Q: A lysine on one helix of the target, a phage tail protein from Hyphomicrobiales, meets both greasy and acidic side chains of a 63-residue minibinder.

The target sequence is: MDLLTLQPNTITLDLKHPATGENLGVTVELRSLESDEVKAVERQLKNKALKGGRNTVTAEKIDDNTIALLSAAIVSWTFSGDANLGGDKKPACTEANKRKLLAVPALAKQIDVALGDEAAFFALSETA

The starting binder is: SEEDERYMRQLREHIRAALLSDEPLTEDEVAEIKRLIEKVEKIDRIKARFLAVLAKEILRLNQ

Folding the sequences together gives this model.
């Protein structure tokens, strides 16, 4: 094995209905929590929290920071079928739209769980 | 789990206390924060990861 190939890839995640497990028609491309992009946001939020003192380490503000980190991990997405974001069947993958999607706890949890499996980001490519 | 939520809450409160105080951390406070980091790092949630990142930086700055 060429050890220089041990760099994390992106993965794709099919968002599922929390009760039925069926695909919702939204596929999200995720980067690793160890990626430069996520680490940069994590560092910024860490520095802001330490500078802001007690008022920046409330439960609410920690939850806000977790949403920011989840948003940083989303590279792109594809909506298909009847899936839509507030009626928009082709929402652009903007920070505002990511925030709308991540405000749905069942969807944010699926992304959080997927990001926790770092091994998935080292899966070997398969020809499709 | 309820236990995971308790560890995260305890670590968050230790972080807040450390940021409120102008005094260096005591040896007992450092030991408790280190213990909580070990517990929280095992939780596969981004909130737990971020709390551990904050706590580790507080320990680093205390040196």
């Amino acid at each position: 094995m060429d050890l220089l190939t041990l760099q994390p890839n992106t993965i794709t995640l099919d968002l599922k209905h929390p009760a039925t497990g069926e695909n919702l028609g939204v596929t999200v491309e995720l980067r690793s929590l160890e990626s430069d992009e996520v680490k940069a946001v994590e560092r910024q939020l860490k520095n802001k929290a330490l500078k802001g003192g007690r008022n920046t380490v409330t439960a609410e503000k920690i939850d806000d920071n977790t949403i920011a980190l989840l948003s940083a991990a989303i590279v792109s997405w594809t909506f298909s079928g009847d899936a839509n974001l507030g009626g928009d069947k082709k929402p652009a993958c903007t920070e505002a739209n990511k925030r709308k999607l991540l405000a749905v706890p069942a969807l944010a949890k699926q992304i959080d769980v997927a990001l926790g499996d770092e091994a998935a980001f080292f899966a070997l490519s398969e020809t499709a | 789990s309820e236990e995971d939520e308790r560890y995260m809450r305890q670590l968050r409160e230790h972080i807040r206390a450390a940021l409120l105080s102008d005094e260096p951390l005591t040896e007992d406070e450092v030991a408790e924060i280190k213990r909580l980091i070990e517990k929280v790092e095992k939780i596969d949630r981004i909130k737990a990861r971020f709390l551990a990142v904050l706590a580790k930086e507080i320990l680093r700055l205390n040196q």

How do they fit together?

A: That lysine is target K46. The binder's third helix lies across it and target L50, I62 and L69, while the first helix reaches target V57 and A59. Nothing here comes from an experiment: structures and binding effects alike are computed.

Q: Is the variant with E to Y at position 57 of the binder expected to keep, gain or lose binding?

A: It is likely to lose a great deal, so the starting design remains the parent. Binder E57, on the third helix, rests against target K46 and L50 and forms a salt bridge with the lysine. Tyrosine cannot supply that charge, which may be why the variant has no reliable placement.

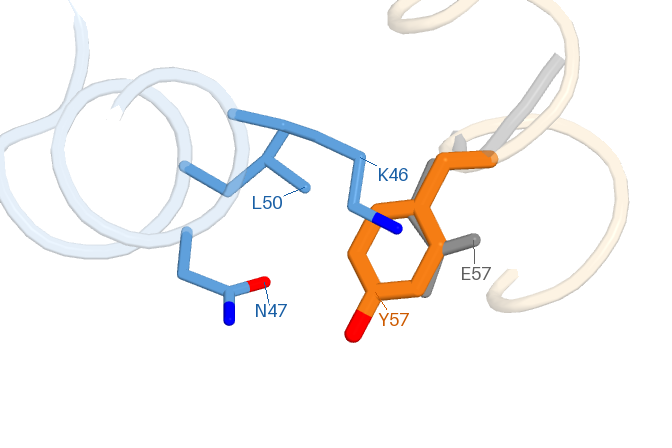
E to Y at position 57 is laid onto the parent's pose, with the old side chain gray, the new one orange, and target K46, N47 and L50 blue. Throughout, dashed lines are the polar contacts of just the one model drawn; the discussion ignores those that don't recur across predictions.

Q: How would you characterise I to T at position 46?

A: Predicted binding improves, and this becomes the parent. On the third helix, threonine gives up isoleucine's packing against target L33 and D112 but keeps T66, L69, L70 and the backbone hydrogen bond to D112. It adds a side-chain hydrogen bond to D112, suggesting that a partly polar residue suits this edge of a greasy patch.

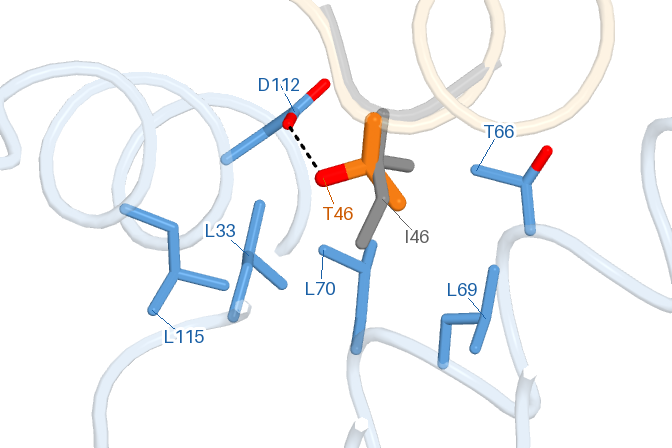
I to T at position 46 is shown with target L33, T66, L69, L70 and D112.

Q: So if I introduce V to W at position 53, does binding go down?

A: Yes, it is predicted to drop sharply. The binder's valine, on the third helix, fits against target E42 and K46. Tryptophan is probably too bulky for that space, and no dependable complex emerges.

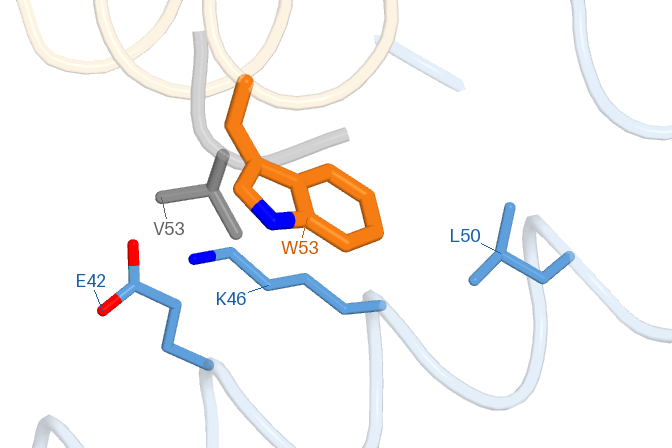
V to W at position 53 appears beside target E42, K46 and L50.

Q: How does binding shift, if at all, with R to E at position 45?

A: It hardly shifts in the prediction, and the parent keeps arginine. Either side chain at this binder loop position only grazes target D112, which may be why reversing the charge matters so little.

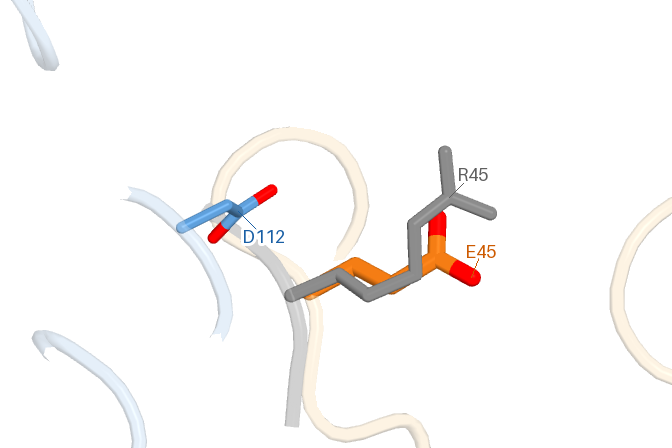
R to E at position 45 is drawn with target D112.

Q: Is binding lost with K to S at position 47?

A: Yes, predicted binding declines steeply. Binder K47, on the third helix, lays its long chain against target I62 and T66 and pairs its charge with D63. Short, neutral serine seems unable to do either job, and the binder's placement becomes uncertain.

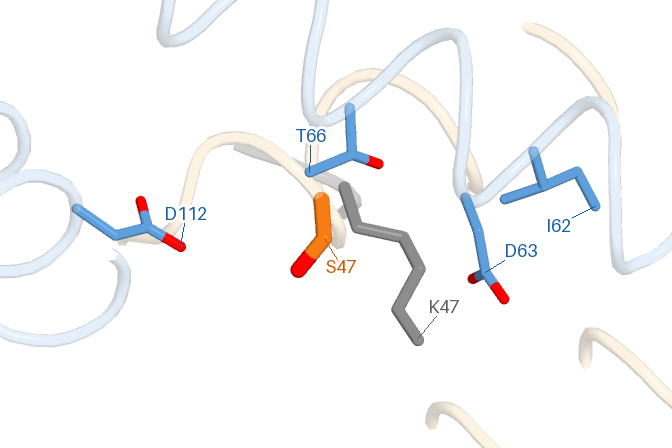
K to S at position 47 is shown with target I62, D63 and T66.

Q: Should I expect R to E at position 12 to keep, gain or lose binding?

A: Expect a large loss. Binder R12, on the first helix, covers target V57, T58, A59 and I62. Glutamate retains only I62 and sits near target D63, which probably repels it. Binder R16 picks up target A59, but binder I15 leaves target V57, and binder K47 and F50 both leave I62.

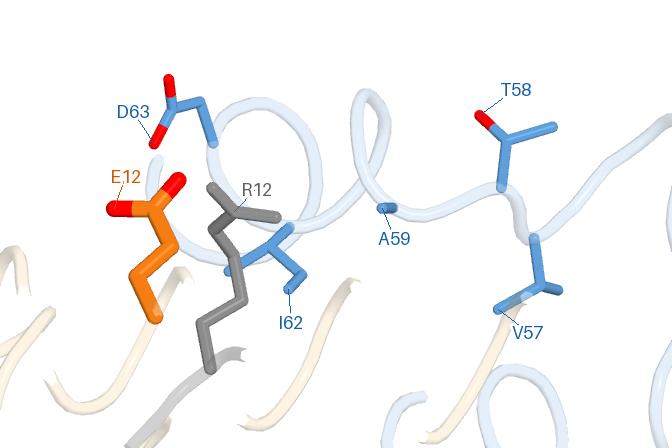
R to E at position 12 appears with target V57, A59, I62 and D63.

Q: What is the binding outcome of F to R at position 50?

A: Modelled binding is severely impaired. Binder F50, on the third helix, nestles among target L45, I62 and L69, bordered by E42, K46 and N65. Arginine yields no trustworthy pose, plausibly because a charge is costly to bury there.

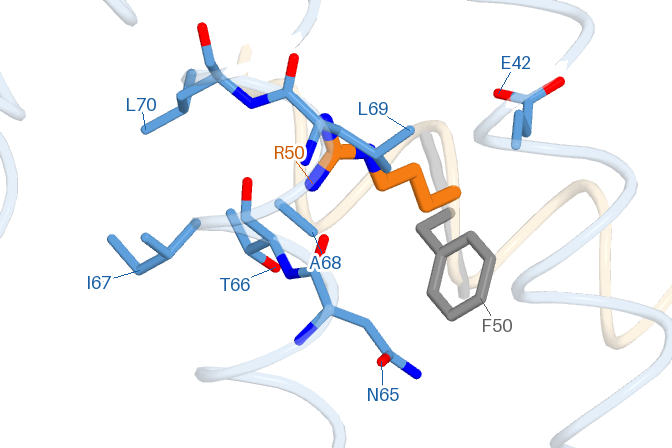
F to R at position 50 is laid onto the parent's pose, with target E42, N65, T66 and L69.

Q: If I use F to H at position 50 instead, does binding go down?

A: Yes, it falls a long way in the prediction, with no settled arrangement on the target. Histidine keeps a ring, but a smaller, more polar one that likely matches target L45, I62 and L69 poorly.

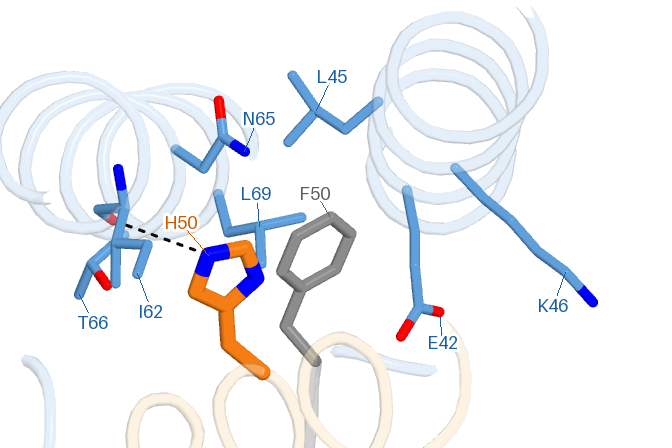
F to H at position 50 is drawn among target L45, I62, N65 and L69.

Q: Can you tell me how binding shifts with F to D at position 50?

A: It is computed to shift far downward, and the binder cannot be placed with confidence. Aspartate removes the ring and would bring a negative charge near target E42 and the greasy side chains, both probably unfavorable.

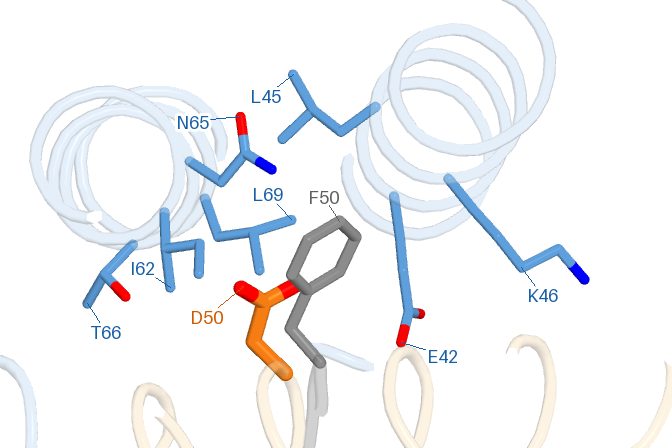
F to D at position 50 is shown with target E42, L45, I62 and L69.

Q: Is binding lost with R to L at position 12?

A: No, a gain is predicted, and leucine joins T46 in the parent. Of arginine's partners, leucine keeps only target A59. Binder R16 gains a hydrogen bond to the backbone of target V57, while binder I15 and L54 lose target V57 and A49 respectively. A neutral hydrophobe may suit this patch, though the contacts alone do not explain the gain.

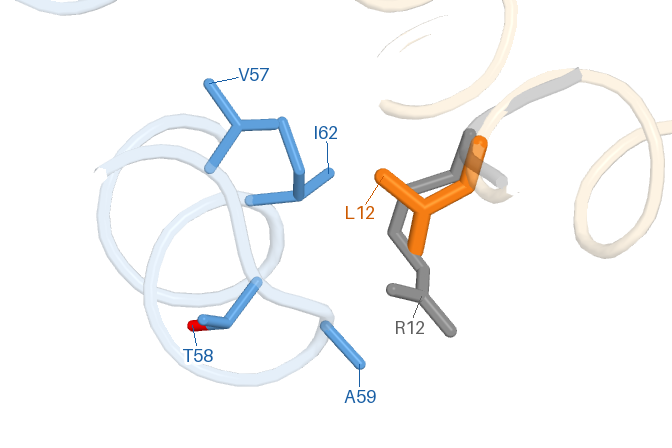
R to L at position 12 appears beside target V57, T58, A59 and I62.

Q: Is S to E at position 21 expected to keep, gain or lose binding?

A: It is likely to keep it. Neither residue makes lasting contact with the target from this binder loop, and the parent retains serine.

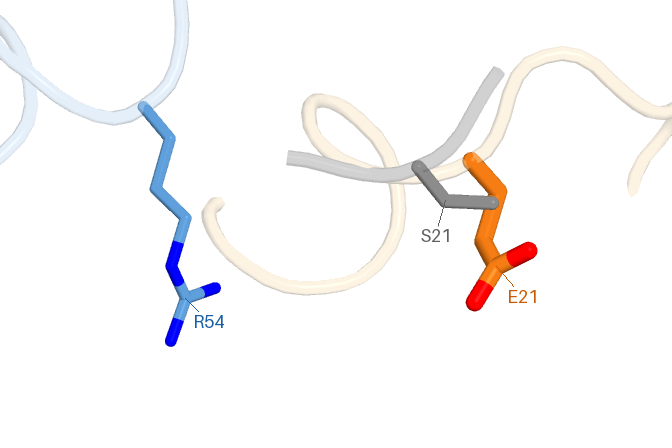
S to E at position 21 is drawn with target R54.

Q: Characterise the outcome of F to I at position 50.

A: Predicted binding is badly impaired. Isoleucine touches target N65, T66 and L69 but misses E42, L45, K46 and I62. Binder L19 and I58 also come away from target L50, and binder K47 from target T66. Hydrophobicity alone seems insufficient without the ring's reach and shape.

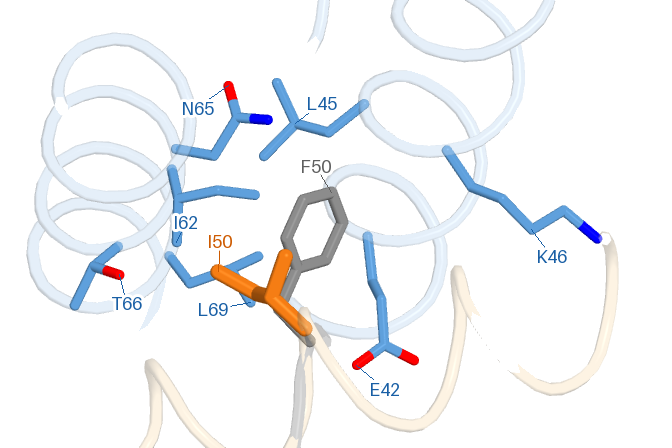
F to I at position 50 is shown among target L45, I62, N65, T66 and L69.

Q: And if I introduce F to Y at position 50, does binding go down?

A: No, it is predicted to hold steady. Tyrosine keeps a ring against target L45, I62, N65 and L69, and hydrogen bonds to N65 and the L45 backbone, while binder L12 reaches I62. Lost packing on target E42 and K46 may offset those additions. The parent keeps phenylalanine.

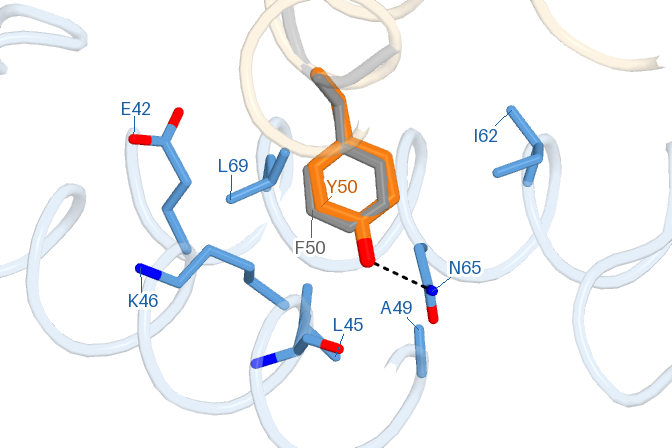
F to Y at position 50 appears with target L45, I62, N65 and L69.

Q: Does binding shift either way with R to Q at position 16?

A: No appreciable shift is predicted, and arginine stays. On the first helix, glutamine loses arginine's packing against target V57 but preserves the hydrogen bond to its backbone, so the charge appears dispensable in this parent.

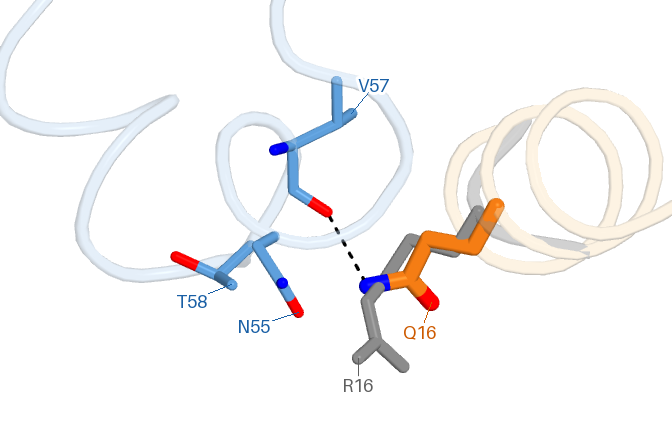
R to Q at position 16 is drawn with target N55, V57 and T58.

Q: Now that the parent carries L12, is binding lost with F to D at position 50?

A: Yes, predicted binding again declines heavily, with no credible pose. The improved first helix apparently cannot make up for trading the ring for a short, charged side chain.

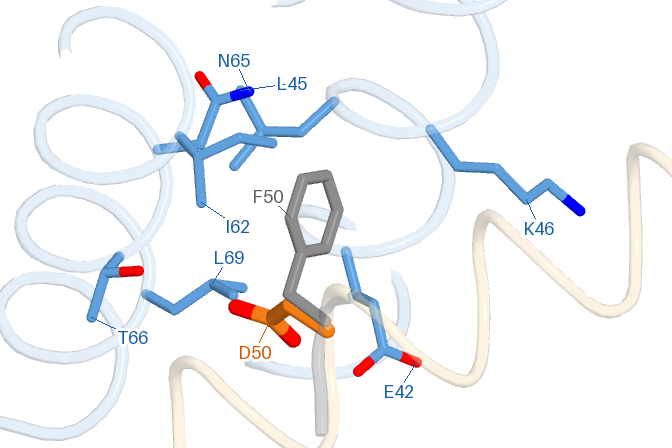
F to D at position 50 is laid onto the parent's pose, among target E42, L45, I62 and L69.

Q: Would K to L at position 47 keep, gain or lose binding?

A: It is likely to lose much of it, and its placement is unreliable. Leucine offers hydrocarbon for target I62 and T66 but no charge for D63. Since serine fares badly too, the salt bridge looks like the missing ingredient.

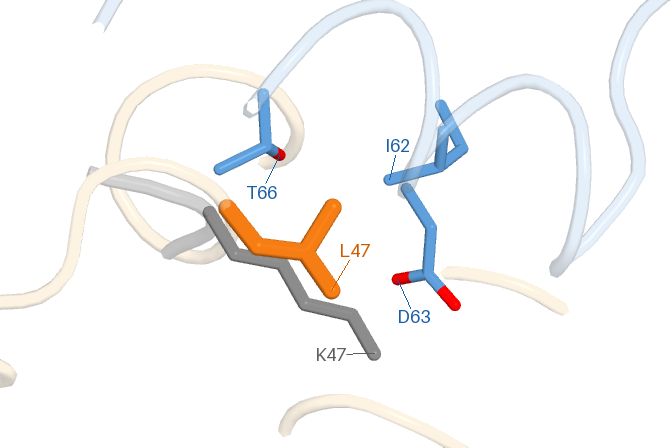
K to L at position 47 is laid onto the parent's pose, beside target I62, D63 and T66.

Q: How would you describe the outcome of L to F at position 12?

A: Computed binding is about unchanged, so leucine stays. The ring spreads beyond target A59 to V57, T58 and I62, and binder D44 meets target G116. Meanwhile binder R16 stops packing against target V57, and binder F50 against target E42. Broader contact at one position need not improve the whole.

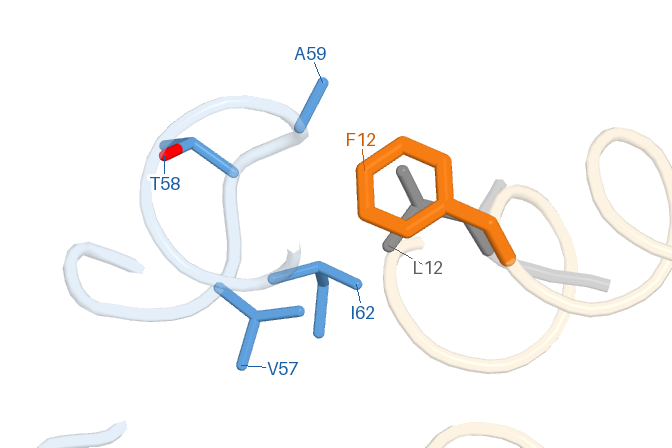
L to F at position 12 is shown with target V57, T58, A59 and I62.

Q: So if I introduce L to G at position 20, does binding go down?

A: No, it is predicted to go up, and this replacement is carried forward. The first-helix leucine leans on target R54, which glycine only brushes. However, binder R16 and L19 now pack against R54, and R16 adds a backbone hydrogen bond to it. Removing bulk may let that target loop settle closer.

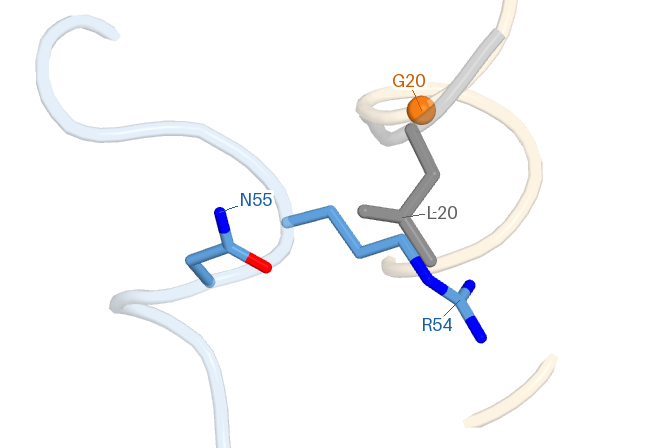
L to G at position 20 appears beside target R54 and N55.

Q: Which way, if any, does binding shift with F to T at position 50?

A: It shifts downward in the prediction, and phenylalanine stays. Of the ring's partners, threonine retains only target I62. Binder L54 leaves target K46 and, along with binder L61, meets target L50. The small side chain probably underfills the pocket, though the contacts do not clearly explain why it costs less than isoleucine.

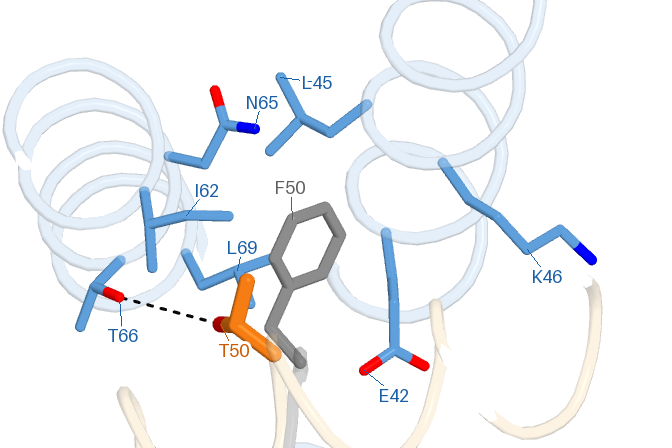
F to T at position 50 is drawn among target L45, K46, I62 and L69.

Q: Which variant is best overall?

A: The one combining I to T at position 46, R to L at position 12 and L to G at position 20. Its predicted binding is far better than the starting design's, and its interface is modelled with confidence.

Its sequence is: SEEDERYMRQLLEHIRAALGSDEPLTEDEVAEIKRLIEKVEKIDRTKARFLAVLAKEILRLNQ

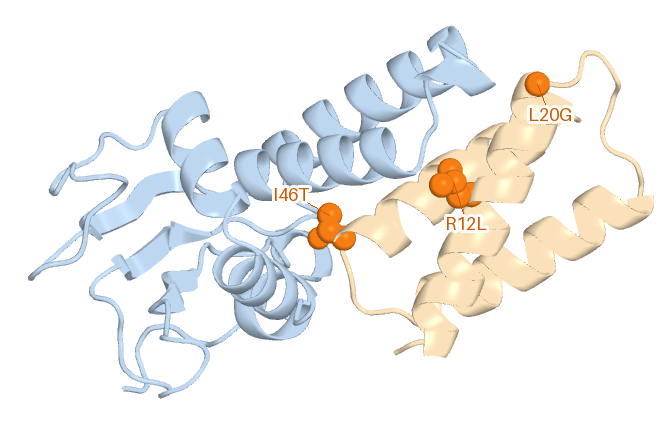
The whole final complex has the target pale blue and the binder pale orange, with side chains that differ from the start as orange spheres.

Q: What does this target want from a binder?

A: On the binder's third helix, the predictions favor phenylalanine or tyrosine at position 50, among target L45, I62 and L69. Around it they favor binder K47 paired with target D63, binder E57 paired with target K46, a compact valine at 53, and threonine at 46 to hydrogen bond with target D112. Binder R49 also forms salt bridges with target E34 and E42, though no variant tests it.

On the first helix, they favor leucine or phenylalanine at 12, a residue at 16 that can hydrogen bond to the backbone of target V57, and glycine over leucine at 20, beside target R54. Binder loop positions 21 and 45 tolerate glutamate. The predictions argue against an acid at 12, tryptophan's bulk at 53, giving up the salt bridge at 47 or 57, and a charged, smaller or nonaromatic side chain at 50.